Shaping a minibinder against a 2-oxoglutarate oxidoreductase subunit

The target is the putative delta subunit of 2-oxoglutarate oxidoreductase from Conexivisphaera calida, or possibly one domain of it.

Target sequence: MENGFIDRGIGHTPEVVASPPKEYEIVVIGDRCKECSLCINVCPKDVLARGQRMNKKGYRATVPVKPEACVGCRVCEWACPDFALFVRPSEKAIGRVEWSDGEEVISH

Starting binder, a helical design of 78 residues: GPMSEEEMKIVKEGVNIVVNSPAFEKHQKEFEGPIEKNMKKMLEIMEEIIDEGDLSKEDKEKVEFFKELIEEMREANQ

Backbone model:
């Protein structure tokens, strides 16, 4: 009964790994943003827009309004002089704005 | 200094050319890790696109302008 219950180490078949997620989460730290619009203007897929909520310094932070269009190039993240915007792989397309009072606003 | 509206439009067009390229798609999964490494990977992708010689002169200039922006951003992150 060599092959019944025994895992045959010799024939171990690595499972085919599904491709990693191709969606992205864009996170904006709302109180860091100073409304320079660099991230909005460089995005080739128009994922980002000017938000309506003012942060502590009186700036309207950037909001991911079309996160499903993001292709993960990270240019918006690199362009932000205030380190307010980050892009990471995700199973679902998510736009998230975080505020220092602990509130999160999730856009779709 | 701050980029003009015209310069930002050129950068946006350059980014669009890069993200629609086969070179970007081939290397997209390699964008993991710290920001500096990802910027370096993007620069390598742009060099591949430029060296392949398939771009029009106009499109090559847009990609080169985007490349210059990344180099400036890397220097600012020193």
């Amino acid at each position: 009964m060599e092959n019944g219950f025994i895992d045959r180490g010799i024939g171990h078949t690595p499972e085919v790994v599904a491709s990693p997620p191709k969606e992205y989460e864009i996170v904006v730290i709302g109180d860091r943003c100073k409304e320079c619009s660099l991230c909005i203007n460089v995005c080739p897929k128009d994922v980002l827009a000017r938000g309506q909520r003012m942060n502590k310094k009186g700036y309207r932070a950037t909001v991911p309004v079309k996160p499903e269009a993001c292709v993960g190039c990270r240019v918006c993240e690199w362009a932000c002089p205030d380190f307010a915007l980050f892009v990471r792989p995700s199973e679902k397309a998510i736009g998230r704005v975080e505020w220092s009072d602990g509130e999160e606003v999730i856009s779709h | 200094g701050p980029m003009s509206e015209e310069e930002m439009k050129i950068v946006k067009e350059g980014v669009n050319i890069v993200v629609n390229s086969p070179a970007f798609e081939k290397h997209q999964k390699e964008f993991e890790g710290p920001i500096e490494k990802n910027m370096k990977k993007m620069l390598e992708i742009m060099e591949e696109i430029i060296d392949e010689g398939d771009l029009s002169k106009e499109d090559k200039e847009k990609v080169e302008f985007f490349k210059e922006l990344i180099e400036e951003m890397r220097e600012a992150n020193q």

The site centers on two stretches of the target, L38 to D46 and V71 to A79, each part helix and part loop. Plausible as they may seem, all the structures and binding effects here are computed, not measured. Every replacement is in the binder, and each mutant is compared with the baseline, the best design up to that point.

Binder M8, in helix 1, lies against target L38 and N41, and binder F66, in helix 4, against target V75. Would M8S+F66W be a gain or a loss for binding?

Prediction: A large loss, with no reliable placement on the target. Serine offers little nonpolar surface and tryptophan may be too bulky, but their effects cannot be separated. The starting design remains the baseline.

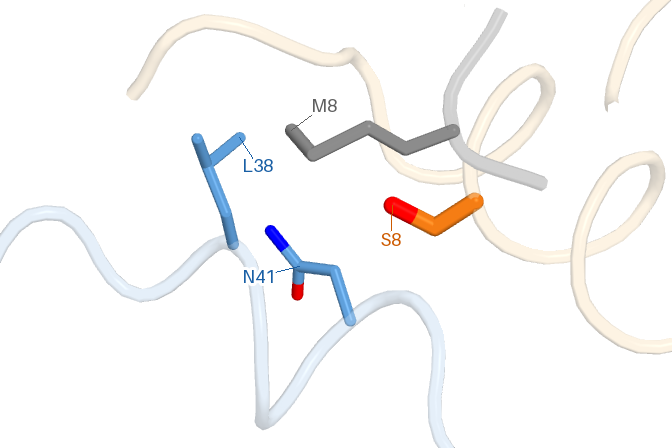
M8S near target L38 and N41, with the old side chain gray, the new one orange and target residues blue. Each close-up shows one of several predicted models, with close polar atoms joined by dashes; the text follows the consensus of the predictions, so the two can differ.

Binder F66 rests on target V75. Which binds more strongly, F66Y alone or the baseline?

Prediction: The baseline, by far. The mutant finds no dependable pose. Tyrosine adds only a hydroxyl, so this nonpolar spot probably has little room beyond a phenyl ring, which would also fit the result with tryptophan.

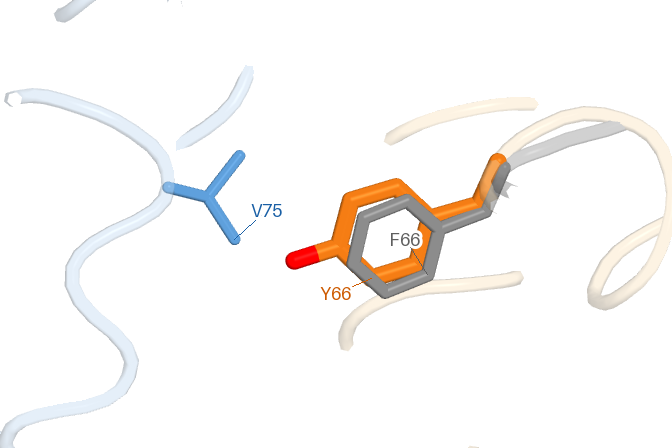
F66Y overlaid on the baseline pose, beside target V75.

Binder N16, in helix 1, touches target P44, and binder M73, in helix 4, touches target W78 and A79. Is there any binding penalty from N16Y+M73Y?

Prediction: Yes, a heavy one, and the binding arrangement becomes uncertain. Either rigid ring might crowd a place that held a smaller or more flexible side chain. The baseline stands.

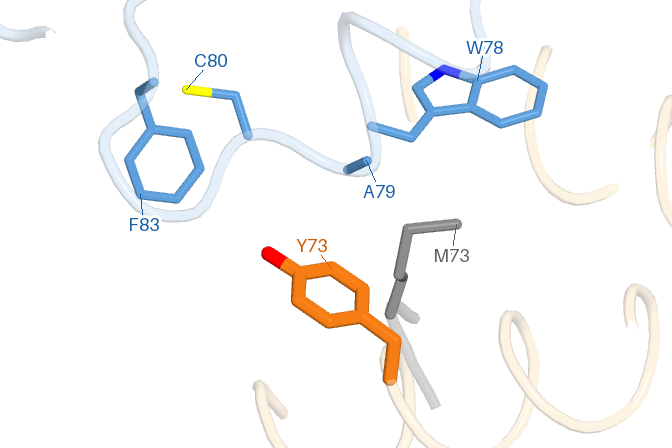
M73Y overlaid on the baseline pose, with target W78, A79, C80 and F83.

Binder I35, in helix 3, sits against target W78. Does I35F help or hurt binding?

Prediction: It hurts badly, leaving no trustworthy pose, and is dropped. Aromatic rings often pair well, but the space beside W78 may suit an aliphatic chain better than a broad, flat ring.

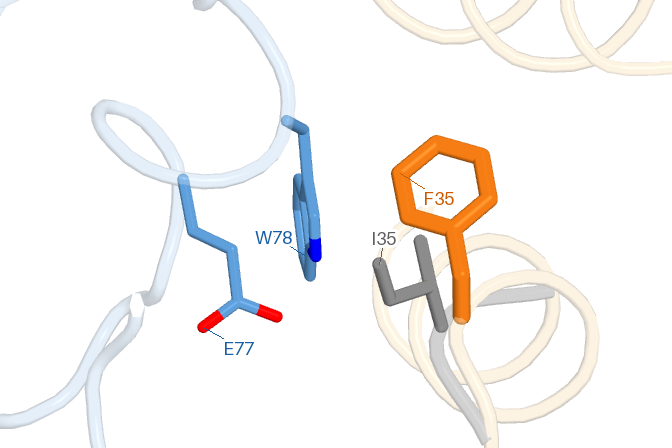
I35F overlaid on the baseline pose, with target E77 and W78.

Binder V11, in helix 1, grazes target V42, while binder M39, in helix 3, meets target W78. How does V11L+M39I rank against the baseline?

Prediction: The baseline is much stronger and stays. L11 settles against V42 and I39 still meets W78, but binder K12 loses target C43 and binder F31 loses W78. The longer leucine or the stiffer, branched isoleucine may disturb the surrounding fit.

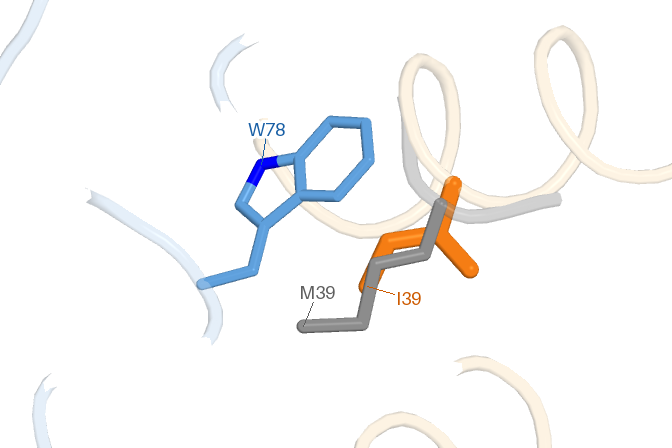
M39I beside target W78.

Binder M3, in the opening loop, has no lasting contact with the target. Does M3I carry a binding penalty?

Prediction: None, and no bonus either, so it is not kept. I3 brushes target L38 and binder M8 picks up target V42, but such contacts at the margin seem to matter little.

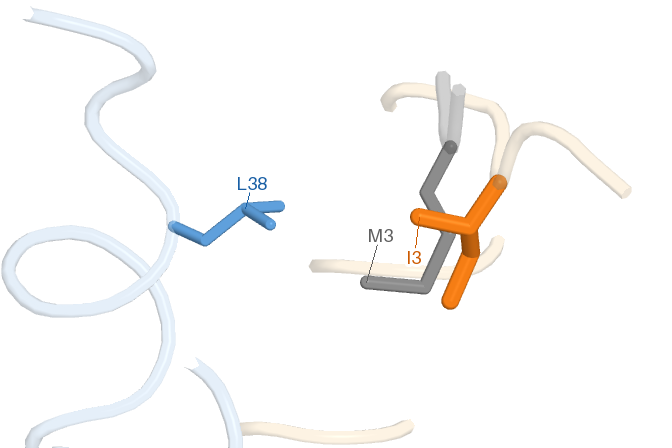
M3I near target L38.

Binder N77, in helix 4, only skims target F83. Would N77Q be a gain or a loss?

Prediction: A gain, and this mutant becomes the baseline. Q77 holds no stable target contact, though binder K12 now reaches target V42 and binder F24 reaches target V71. The benefit may be indirect, since glutamine favors helices more than asparagine does.

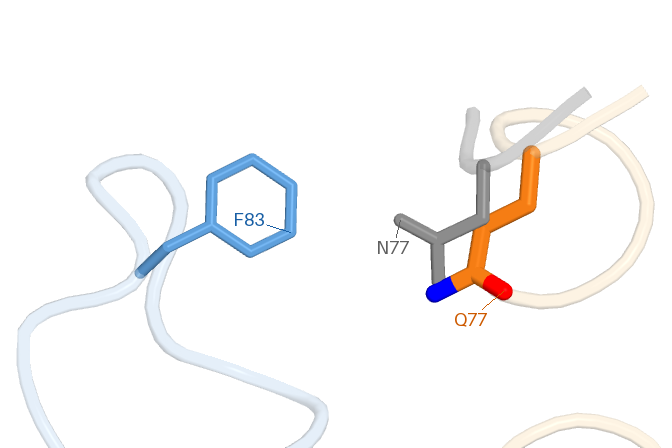
N77Q near target F83.

Binder K12, in helix 1, runs along target N41, V42, C43 and P44 and forms a salt bridge with target D46. Which binds more strongly, K12G or the baseline?

Prediction: The baseline, by a wide margin. G12 only grazes N41, V42 and P44, and the salt bridge is gone. Binder V19, F24 and F31 also lose target P44, V71 and R74, respectively. Lysine probably contributes both its hydrocarbon stem and its charge, and glycine may loosen the helix too.

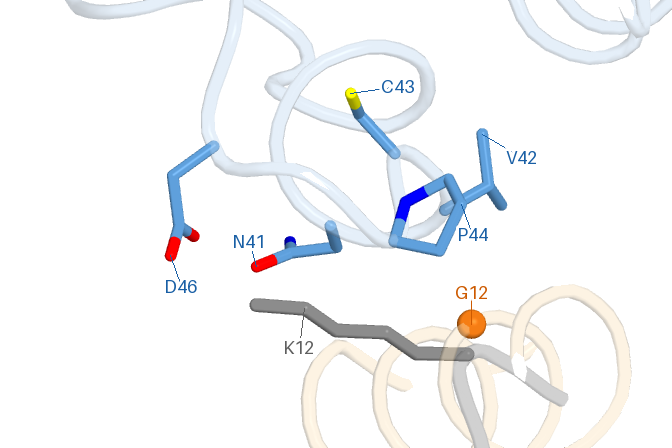
K12G with target N41, V42, C43, P44 and D46.

Binder M8 leans on target L38 and N41. Is there a binding penalty from M8V?

Prediction: None; it is a bonus, and M8V joins N77Q in the baseline. V8 keeps only N41, and binder N16 gains a hydrogen bond to target K45. Meanwhile binder K12 loses target V42 and P44, and binder V15 loses target V75. A compact nonpolar side chain may seat the helix better, but these mixed changes do not clearly explain the gain.

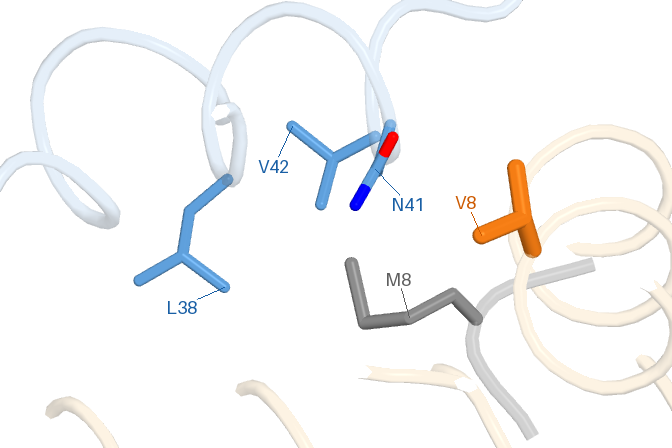
M8V with target L38, N41 and V42.

Binder F31, in a loop, lies against target R74 and W78 and hydrogen-bonds to R74 through its backbone. Binder M46, in helix 3, makes no regular target contact. Would F31L+M46L improve or weaken binding?

Prediction: It weakens binding and is set aside. L31 keeps the backbone bond but loses the side-chain contacts, and L46 stays off the target. The missing ring is a plausible cause, though M46L could act within the binder's own fold.

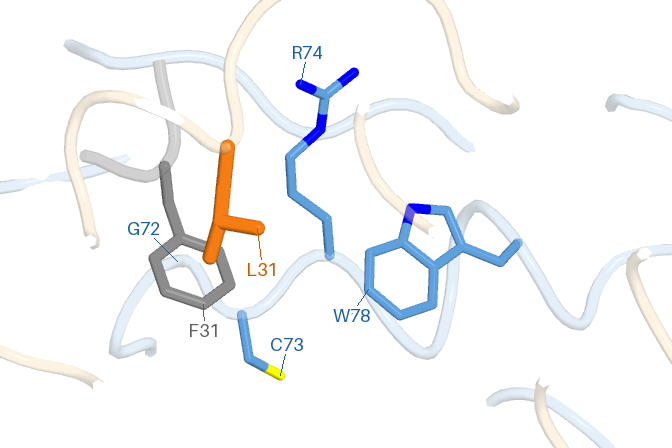
F31L with target G72, C73, R74 and W78.

Binder K12 now touches target N41 and pairs with target D46. Binder Q28, in helix 2, hydrogen-bonds to target Y24 and the backbone of target V71. How does K12A+Q28W compare with the baseline?

Prediction: The baseline is far stronger, and the mutant has no convincing pose. Alanine cannot form the salt bridge, and tryptophan is unlikely to reproduce the amide's hydrogen bonds. Either could be responsible.

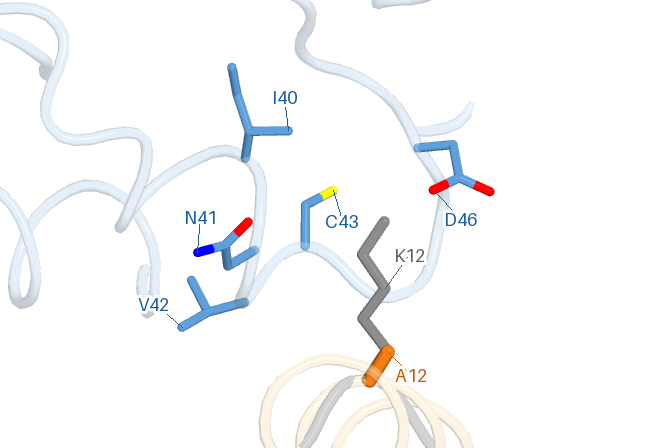
K12A overlaid on the baseline pose, with target I40, N41, V42, C43 and D46.

Binder V19, in helix 1, nestles against target V71 and C73, and binder N38, in helix 3, against target W78. Does V19Q+N38Q cost anything in binding?

Prediction: Yes, a great deal, so neither replacement is kept. The binder shifts position, and neither glutamine holds a contact. A polar amide may be unwelcome where valine covered nonpolar surface, but the longer side chain at 38 could also contribute.

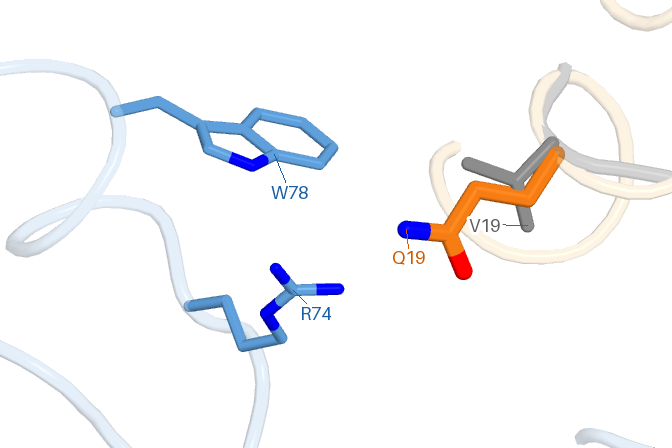
V19Q with the two binders superimposed, showing target R74 and W78.

Binder I35 contacts target W78, and binder L69, in helix 4, lightly touches target V42. Would I35K+L69F be a gain or a loss?

Prediction: A gain, and both replacements enter the baseline. K35 still lies against W78, and F69 meets target A79. Binder V8 reaches target L38 and binder K12 regains target V42 and P44, while the bond from binder N16 to target K45 and the contact of binder M73 with A79 disappear. Lysine's flexible stem may follow the tryptophan ring where phenylalanine could not, and F69 may fill space near A79. Neither can be credited alone.

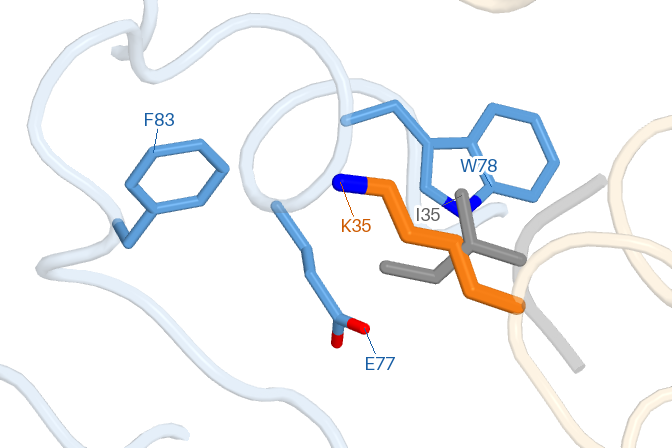
I35K with target E77, W78 and F83.

Binder F31 meets target R74 through both its ring and a backbone hydrogen bond. Which is the stronger binder, F31Y or the baseline?

Prediction: The baseline, by a long way. Y31 only skims target G72 and P89. Binder G33 takes over the backbone bond to R74, and binder N20 loses a hydrogen bond to target K45. The hydroxyl seems to displace the loop. Together with the leucine mutant, this suggests a spot fitted to phenylalanine.

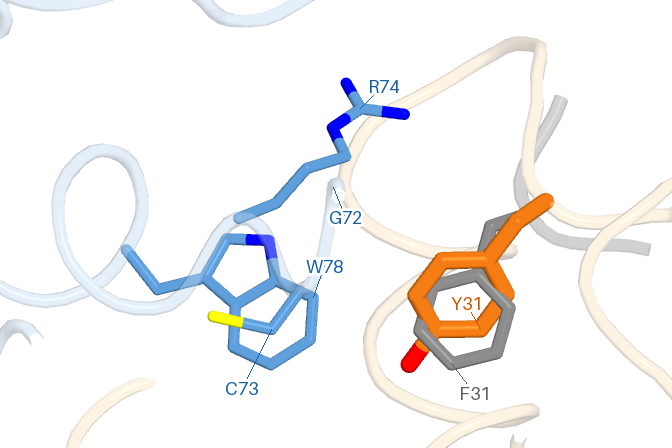
F31Y with target G72, C73, R74 and W78.

Binder K12 again spans target N41 through P44 and pairs with target D46. Is there any binding penalty from K12Y?

Prediction: Yes, a clear one, and lysine stays. Y12 retains V42, C43 and P44 but loses N41 and the salt bridge. The setback is smaller than with glycine, suggesting that bulk recovers part of lysine's contribution and that the charge matters too.

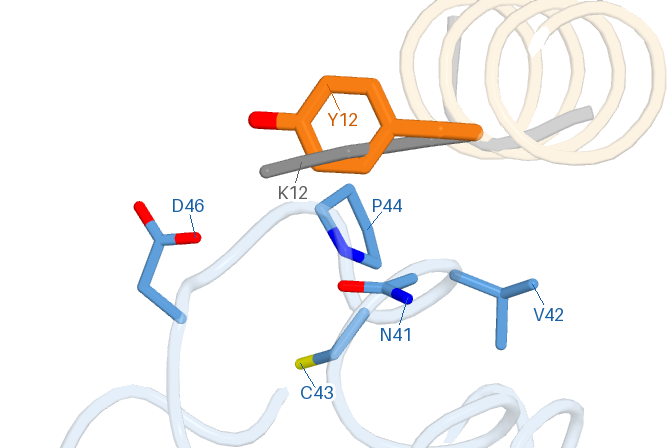
K12Y with target N41, V42, C43, P44 and D46.

Binder E32, in the loop after helix 2, brushes target P89. Does E32D help or hurt binding?

Prediction: Neither, and the baseline is unchanged. The shorter D32 keeps the negative charge but no consistent target contact, so the touch on P89 probably adds little.

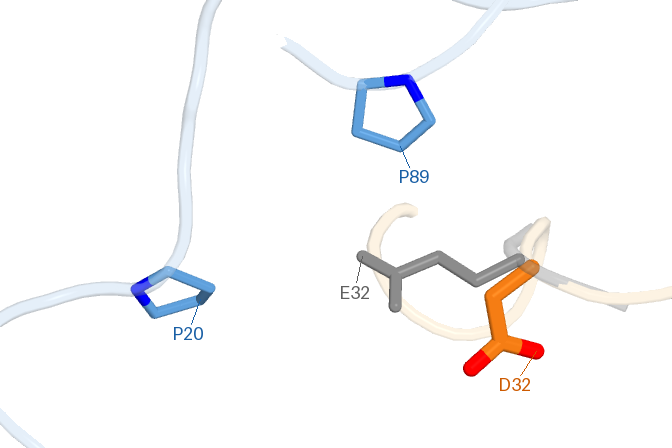
E32D near target P20 and P89.

Binder F24, in helix 2, covers target V71 and C73. How does F24W rank against the baseline?

Prediction: The baseline is much stronger. W24 keeps C73 but trades V71 for target G72. Binder Q28 loses its hydrogen bond to the V71 backbone, and binder N20 its bond to target K45. The larger ring probably pushes these neighbors out of alignment.

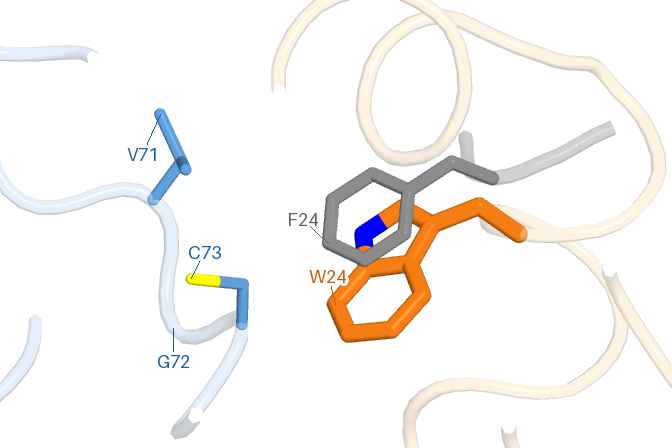
F24W with target V71, G72 and C73.

The best design overall carries M8V+I35K+L69F+N77Q. It is predicted to bind far better than the starting design, with a confidently modelled interface.

Final sequence: GPMSEEEVKIVKEGVNIVVNSPAFEKHQKEFEGPKEKNMKKMLEIMEEIIDEGDLSKEDKEKVEFFKEFIEEMREAQQ

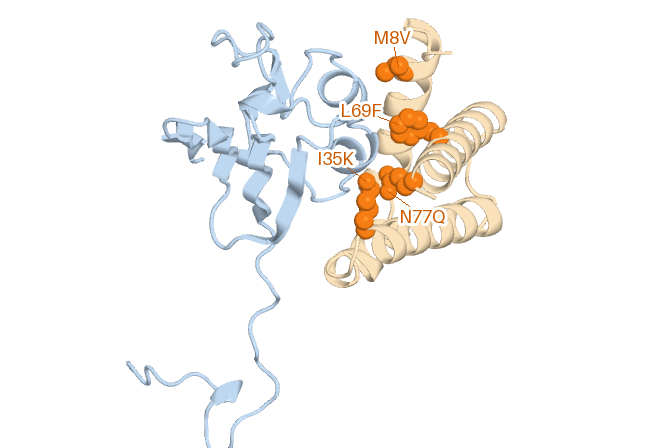
The final complex, with the target pale blue, the binder pale orange and the side chains that differ from the start as orange spheres.

What does this target want from a binder?

The predictions favor a close nonpolar fit secured by well-placed polar groups. Along helix 1, they favor compact valine at binder 8 against target L38 and N41, and lysine at 12 lying across target N41 to P44 to pair with D46. In the final model, binder V11, V15 and V19 cover target V42, P44, V71, C73 and V75, while binder N20 and Q28 hydrogen-bond to target K45, Y24 and the V71 backbone.

They also favor phenylalanine at binder 24, 31 and 66, facing target V71 and C73, R74, and V75, respectively. Target W78 is surrounded by the aliphatic chains of binder K35, M39, M42 and I70, with lysine at 35 supported only in combination with phenylalanine at 69, beside target A79. Glutamine is preferred at binder 77 despite making no direct contact, while the replacements at 3 and 32 make little difference.

The predictions argue against removing the lysine at 12, putting phenylalanine at 35, or enlarging the rings at 24, 31 and 66. At positions 31 and 66, even an added hydroxyl is predicted to be costly.